Interviewer: The target is a DNA binding protein with this sequence: MSKKVSQRFTFPVAKLIFPYIVTPDTEYGEVYQVTICIPTKEQADELVAKMESKDARLKGTIKYTERDGEFLFKVKQKKHVDWMQDGERKSAVMKPIVLTSDNKPYDGPNPWGGSTGEVGILIETQKGARGKGTITALRLRGVRLHEIVSGGDGEDDPLFGGGFTEEEDKPEDVFGEDFDDEDAPI

The starting design is a 68-residue minibinder: EEEEEEDAEELLERLAEEFGGEPFRIAADQFRVVRDLMAPGATLVMEAEFTFDDGSTLTFRLERKKPA

The predicted pose of the binder on its target:
Amino acid sequence: MSKKVSQRFTFPVAKLIFPYIVTPDTEYGEVYQVTICIPTKEQADELVAKMESKDARLKGTIKYTERDGEFLFKVKQKKHVDWMQDGERKSAVMKPIVLTSDNKPYDGPNPWGGSTGEVGILIETQKGARGKGTITALRLRGVRLHEIVSGGDGEDDPLFGGGFTEEEDKPEDVFGEDFDDEDAPI
Amino acid sequence: EEEEEEDAEELLERLAEEFGGEPFRIAADQFRVVRDLMAPGATLVMEAEFTFDDGSTLTFRLERKKPA
């Protein structure tokens, strides 16, 4: 049995969009996720290099998407995970740990897009679709929020109000396959 | 480093090795990631819950206190 890559990484303080970090996104099962917006290609490439430097097997596998001049890393963790142990199926509830900037548990709702924070992940390899090669998953494990944008004010500011969390998602942009085929490996 | 969280992580890994337990490994990995996020001087409470096929559950609850 070959050991898979499992490496920790912490993103710098960045703008976060679609932050399903307290309650999961339910569109395809229950998935905690967040997209980290890096403002320049140089910074994004440096982060890729840092992540890939952790293990030779990661080379060329860390990807981001460019959108509207920003460089986006999407990180995910299914709420319900399963594995096989001694021929028996086991399951767990996985939930990211969310902190405020002073390291206290965050007890509010999902923040709105435009909030900022540091995101901690586990970089893991998994099998690609239909037995093809290996892909790398960025698994969400924790967030330390810095500036929190919320709807607690009750006003729809077009710049900050919707937060783009509800309306922006016409069907997910499917350029290339999503890396979200992770049910098989642990 | 001699932090309580590090001791708990080592215990969880030993339990995973002894009992073949993904839950222990998962909890240890998450505690390590969150430790990397923490600023100094923090108190942190972390929980993980695992449900087995027979309906029983295992809950890990870890509290880490950092002295001033």

Where do they meet?

Designer: Mostly on the target's strands. The binder's second helix runs from target W83, past M94 and I97, to a patch around G120 and V143, and binder D36 forms a salt bridge with target R8. The following binder loop reaches target N103, and a binder strand lies alongside target S91. All structures and outcomes here are computed predictions, not measurements. Each design modifies the best so far, called the template.

Interviewer: What happens with E to F at binder position 22 and E to P at 49?

Designer: Predicted binding is reduced, so the template stays. Binder E22 rests against target W83 and E49 grazes A92 and V93, but neither replacement can be placed reliably. Proline may disrupt the binder's strand, though either mutation could be responsible.

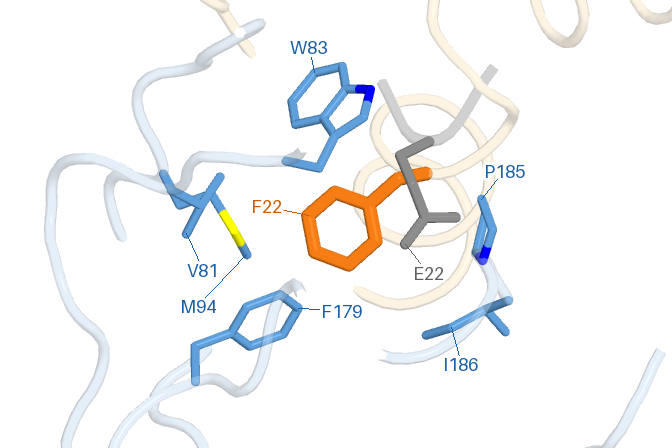
E to F at 22 near target V81, W83 and M94, with the old side chain gray, the new one orange and target residues blue. Throughout, dashed lines are the polar contacts of just the one model drawn; some don't hold up in repeat predictions, and the text doesn't count them.

Interviewer: And D to W at 29 with L to H at 37?

Designer: The modelled interaction gets much weaker. In the template, D29 touches target L122, and L37 covers target E118, G120, G142 and V143. The variant's pose is uncertain, so excess bulk or buried polarity is only a possible explanation.

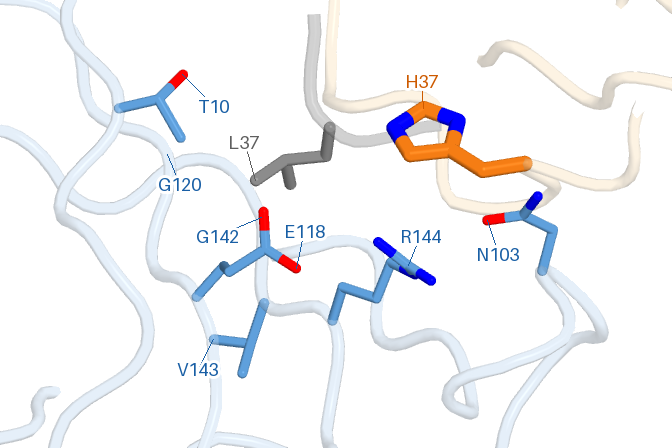
L to H at 37, overlaid on the template's pose, near target E118, G120 and V143.

Interviewer: What about A to P at 39?

Designer: Predicted binding is improved, and this becomes the template. The loop residue trades a backbone hydrogen bond to target N103 for packing against R144, while binder F31 gains contact with target I97. Proline may steady the turn out of the helix.

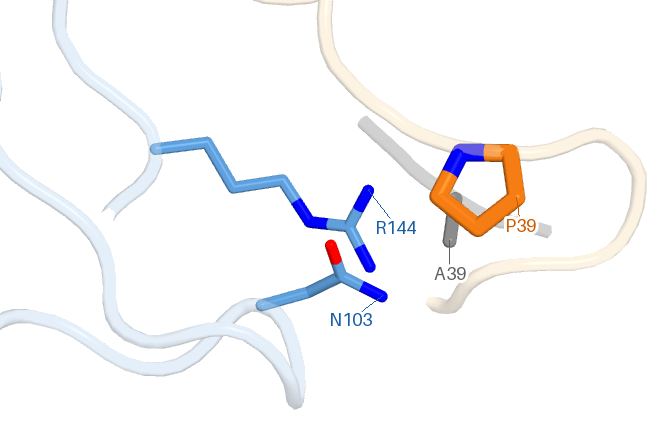
A to P at 39 beside target N103 and R144.

Interviewer: How do I to W at 26 and V to M at 33 fare?

Designer: They are predicted to weaken binding greatly. Binder I26 lies against target M94, and V33 fits among target R8, G120, I121, L122 and R141. The larger replacements have no dependable placement, which suggests that this helix face has little spare room.

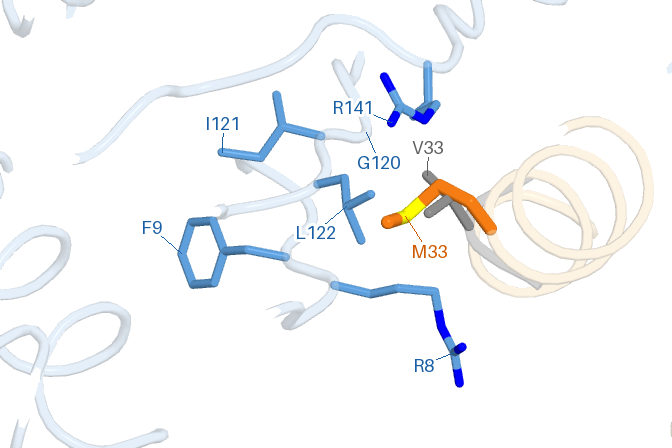
V to M at 33 among target R8, G120, L122 and R141.

Interviewer: Take T to S at 43 with F to I at 50.

Designer: The modelled interface improves, and both are kept. Where T43 only brushes target N103, S43 makes a backbone hydrogen bond to it. Binder I50 retains the phenylalanine's contact with target M94 but leaves A92, and binder E22 and L37 pick up target V81 and T10, respectively. The credit cannot be divided between the mutations.

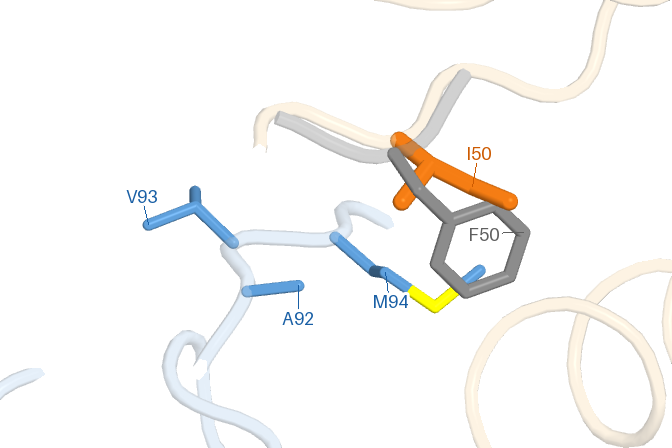
F to I at 50 beside target A92, V93 and M94.

Interviewer: What does M to T at 38 do?

Designer: Predicted binding is sharply reduced. Binder M38 leans on target N103, whereas the threonine variant has no clear pose. A short, branched side chain may fail to reach across or may distort the loop.

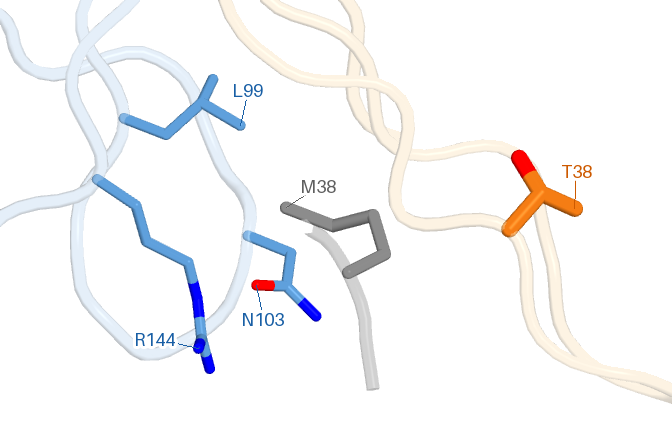
M to T at 38, overlaid on the template's pose, near target L99, N103 and R144.

Interviewer: And L to H at 37 with F to Y at 52?

Designer: That design is far inferior by the score. Binder H37 hydrogen-bonds to target T10 but gives up leucine's packing against E118 and V143. Either aromatic residue at 52 touches target W83, so the lost packing at 37 is the likelier cause.

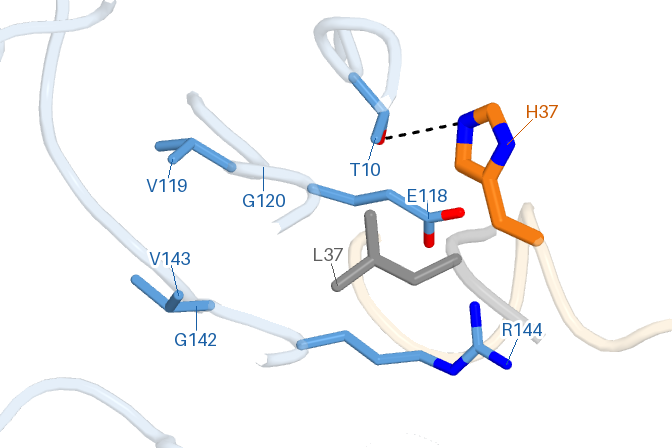
L to H at 37 near target T10, E118 and V143.

Interviewer: What about D to S at 7 and F to Y at 19?

Designer: The modelled interaction gets stronger, and both enter the template. Binder position 7 has no lasting target contact either way, and position 19 makes the same backbone hydrogen bond to target Q85. The contacts do not explain the gain.

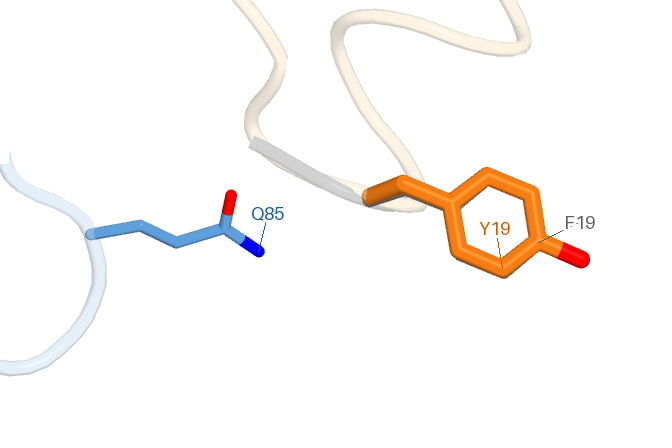
F to Y at 19 beside target Q85.

Interviewer: Consider P to L at 23 with M to I at 46.

Designer: The modelled interface deteriorates badly. Binder position 23 keeps target W83 but exchanges V81 for A92, and binder E22 and I26 lose V81 too. Position 46 still touches target I97. The start of the helix may have shifted, though neither mutation is isolated.

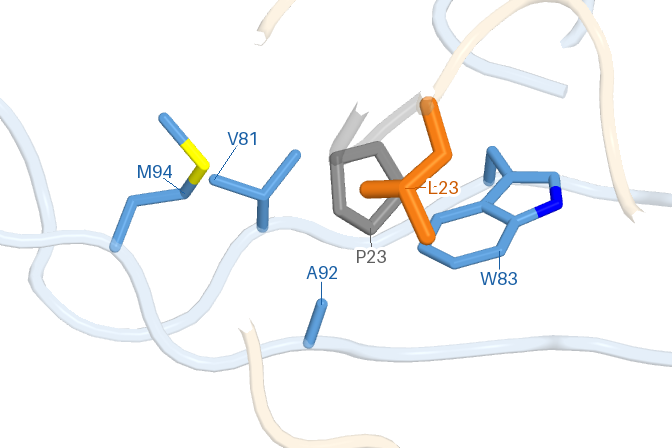
P to L at 23 among target V81, W83, A92 and M94.

Interviewer: And F to R at 31 with A to M at 42?

Designer: Predicted binding is greatly reduced. Binder F31 sits against target I97 and A42 skims N103, while their replacements cannot be located with confidence. Putting a charge beside hydrophobic I97 is a plausible cost.

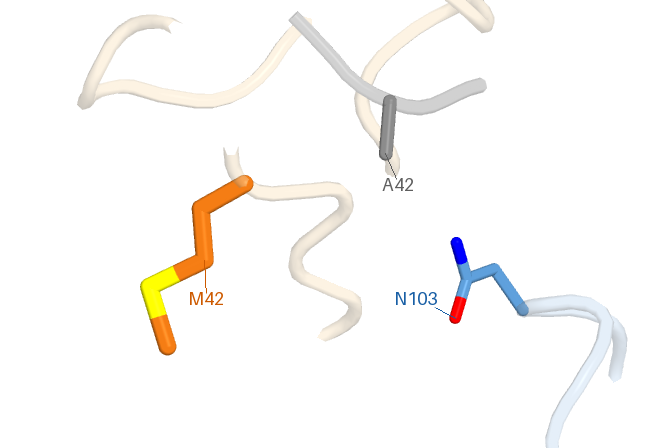
A to M at 42, overlaid on the template's pose, beside target N103.

Interviewer: What comes of A to L at 28 and M to A at 46?

Designer: This design is superior by the score and becomes the template. Binder position 28 has no persistent target contact before or after. Alanine at 46 only grazes target I97 and L99, where methionine packs against I97, and binder I26 gains target R141. A smaller strand residue might let the helix settle, or leucine might support the binder's own fold.

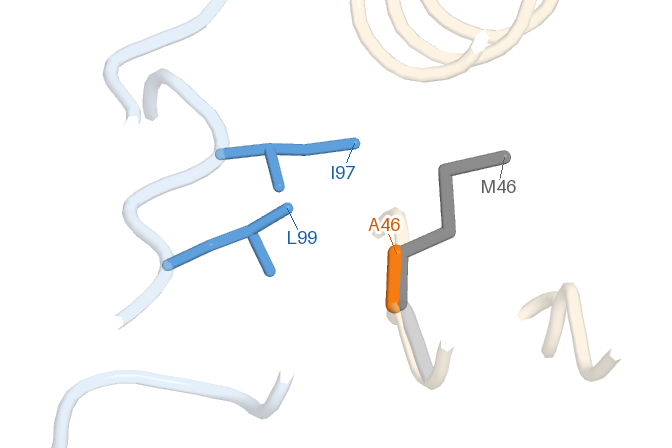
M to A at 46 beside target I97 and L99.

Interviewer: How about R to E at 32 with D to S at 36?

Designer: The pair is predicted to weaken binding. Binder E32 removes a positive charge near target R8, but S36 forfeits the aspartate's salt bridge to that arginine. Binder D29 forms a bridge instead, apparently without making up the loss.

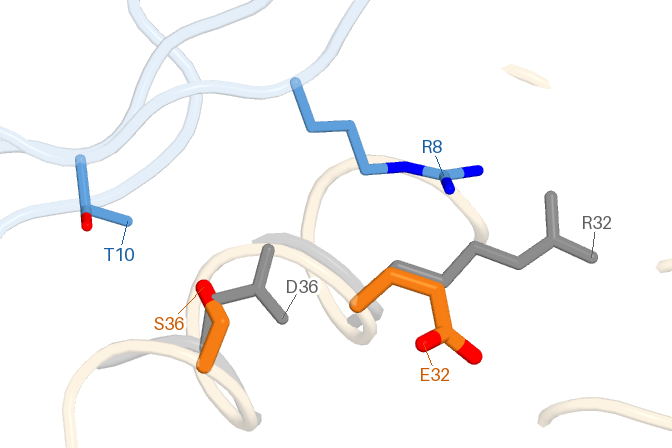
R to E at 32 and D to S at 36 near target R8 and T10.

Interviewer: And V to A at 34?

Designer: The modelled interaction gets weaker. Binder V34 presses against target I97 and L99, which alanine hardly reaches, and binder M38 loses target N103 and R144. This hydrophobic patch seems to need valine's bulk.

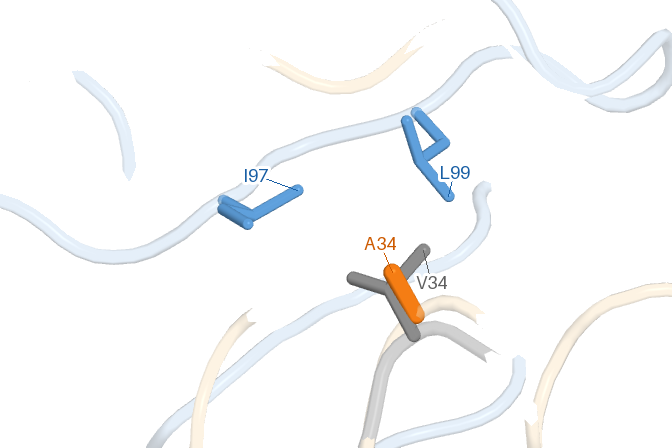
V to A at 34 beside target I97 and L99.

Interviewer: What does E to D at 4 do?

Designer: Predicted binding is essentially unchanged, and the template keeps E4. Neither acid holds a target contact from this loop, so the shortening probably matters little.

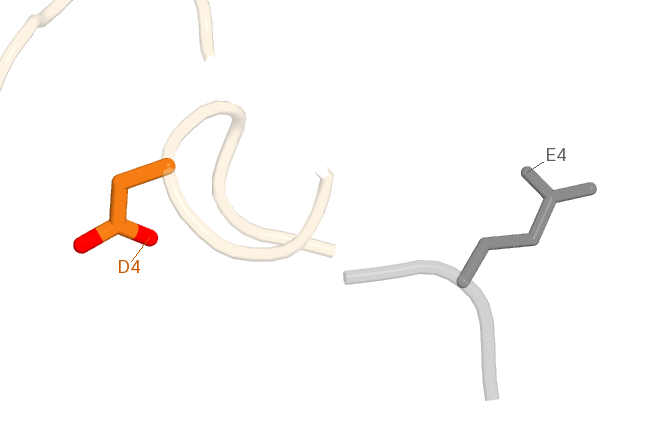
E to D at 4, with the old binder overlaid on the new pose and no target residue close enough to draw.

Interviewer: Take P to E at 39 with A to V at 46.

Designer: The modelled interface deteriorates markedly. Binder E39 replaces proline's packing against target R144 with a salt bridge, and V46 meets target I97 and L99 more fully. However, binder V34, L37 and M38 lose target L99, T10 and R144, respectively. Attractive local contacts may come at the expense of the surrounding fit.

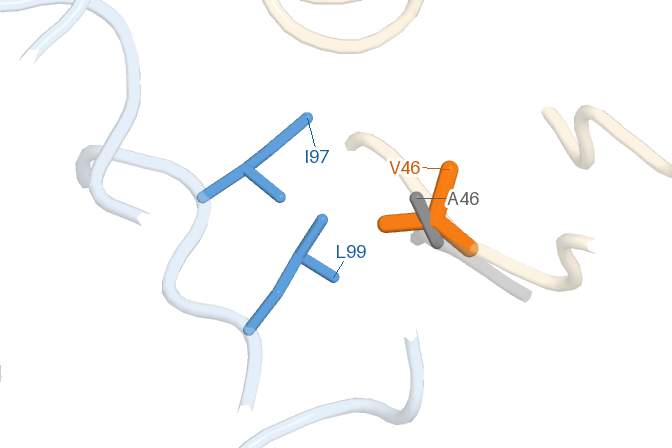
A to V at 46 beside target I97 and L99.

Interviewer: And L to N at 37 alone?

Designer: Predicted binding is reduced. Like histidine, asparagine hydrogen-bonds to target T10 while losing E118 and V143. With the position isolated, it appears that this polar bond does not repay the loss of leucine's packing.

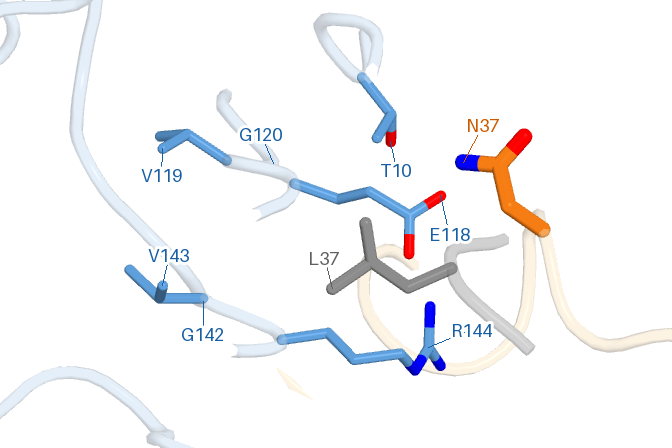
L to N at 37 near target T10, E118 and V143.

Interviewer: What about E to V at 22 with R to W at 32?

Designer: By the score, it is far inferior. Binder V22 keeps target W83 but swaps V81 for I186, and W32 still lies against target R8. Binder I26, V34 and L37 lose target R141, L99 and T10, respectively, suggesting a disturbance along the helix from either mutation or both.

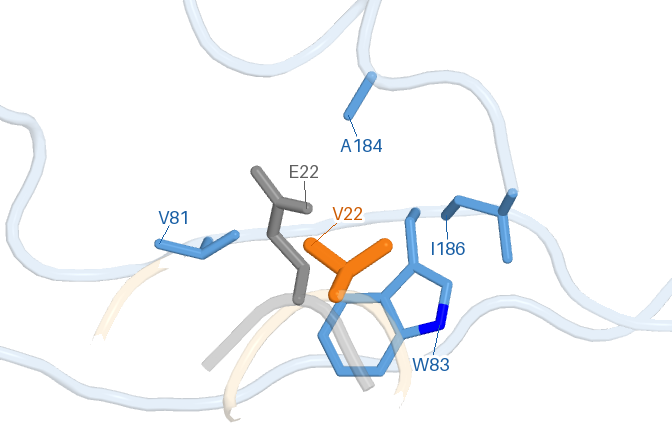
E to V at 22 near target V81, W83 and I186.

Interviewer: And A to I at 48?

Designer: The modelled interaction gets much weaker. Isoleucine packs against target I97, which alanine scarcely touches, but binder F31 loses I97, V34 loses L99 and L37 loses T10. The larger strand residue probably displaces the helix.

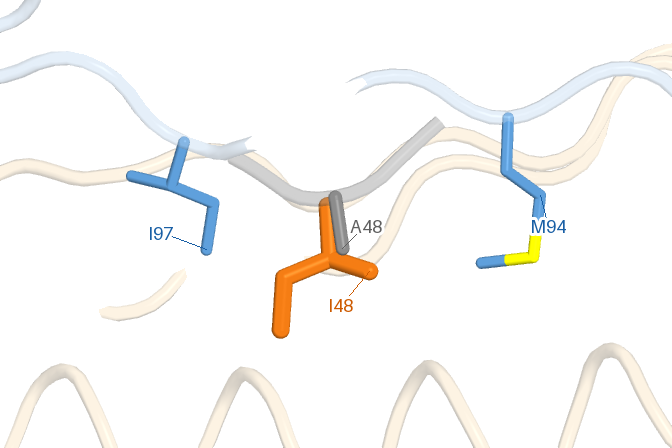
A to I at 48 beside target M94 and I97.

Interviewer: Which design is best overall?

Designer: The one carrying S7, Y19, L28, P39, S43, A46 and I50. Its predicted binding is greatly improved over the start, and its interface is modelled with confidence. Its sequence is: EEEEEESAEELLERLAEEYGGEPFRIALDQFRVVRDLMPPGASLVAEAEITFDDGSTLTFRLERKKPA

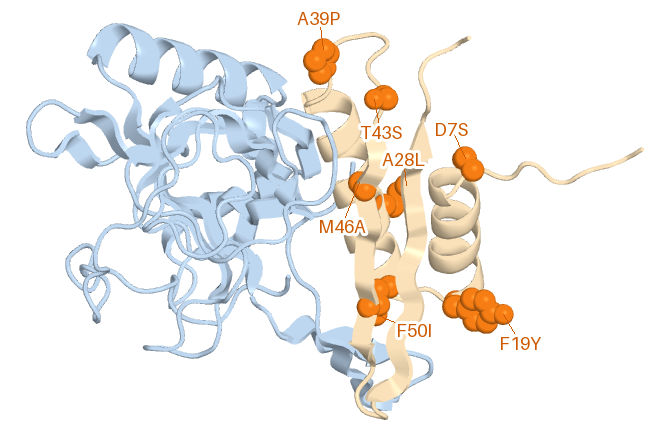
The final complex, with the target pale blue, the binder pale orange and side chains that differ from the start as orange spheres.

Interviewer: So what does this target want from a binder?

Designer: The predictions favor a closely fitted helix. Binder E22, P23 and I26 cover target V81, W83 and M94. Hydrophobic F31 and V34 cover target I97 and L99, compact V33 sits over G120, and nonpolar L37 reaches T10, E118 and V143. Binder Q30 hydrogen-bonds to the backbone of target K95, and acidic D36 pairs with R8.

In the binder's loop, they favor a long M38 and a rigid P39 against target R144. Further along, binder S43, V45, T51 and D53 make backbone hydrogen bonds to target N103, V93 and S91, while small residues at 46 and 48 seem to leave the helix room.

They argue against polar residues at 37, shorter side chains at 34 or 38, and bulk at 48. Paired mutations suggest, less certainly, avoiding larger residues at 26 and 33, a charge at 31, and loss of the acid at 36.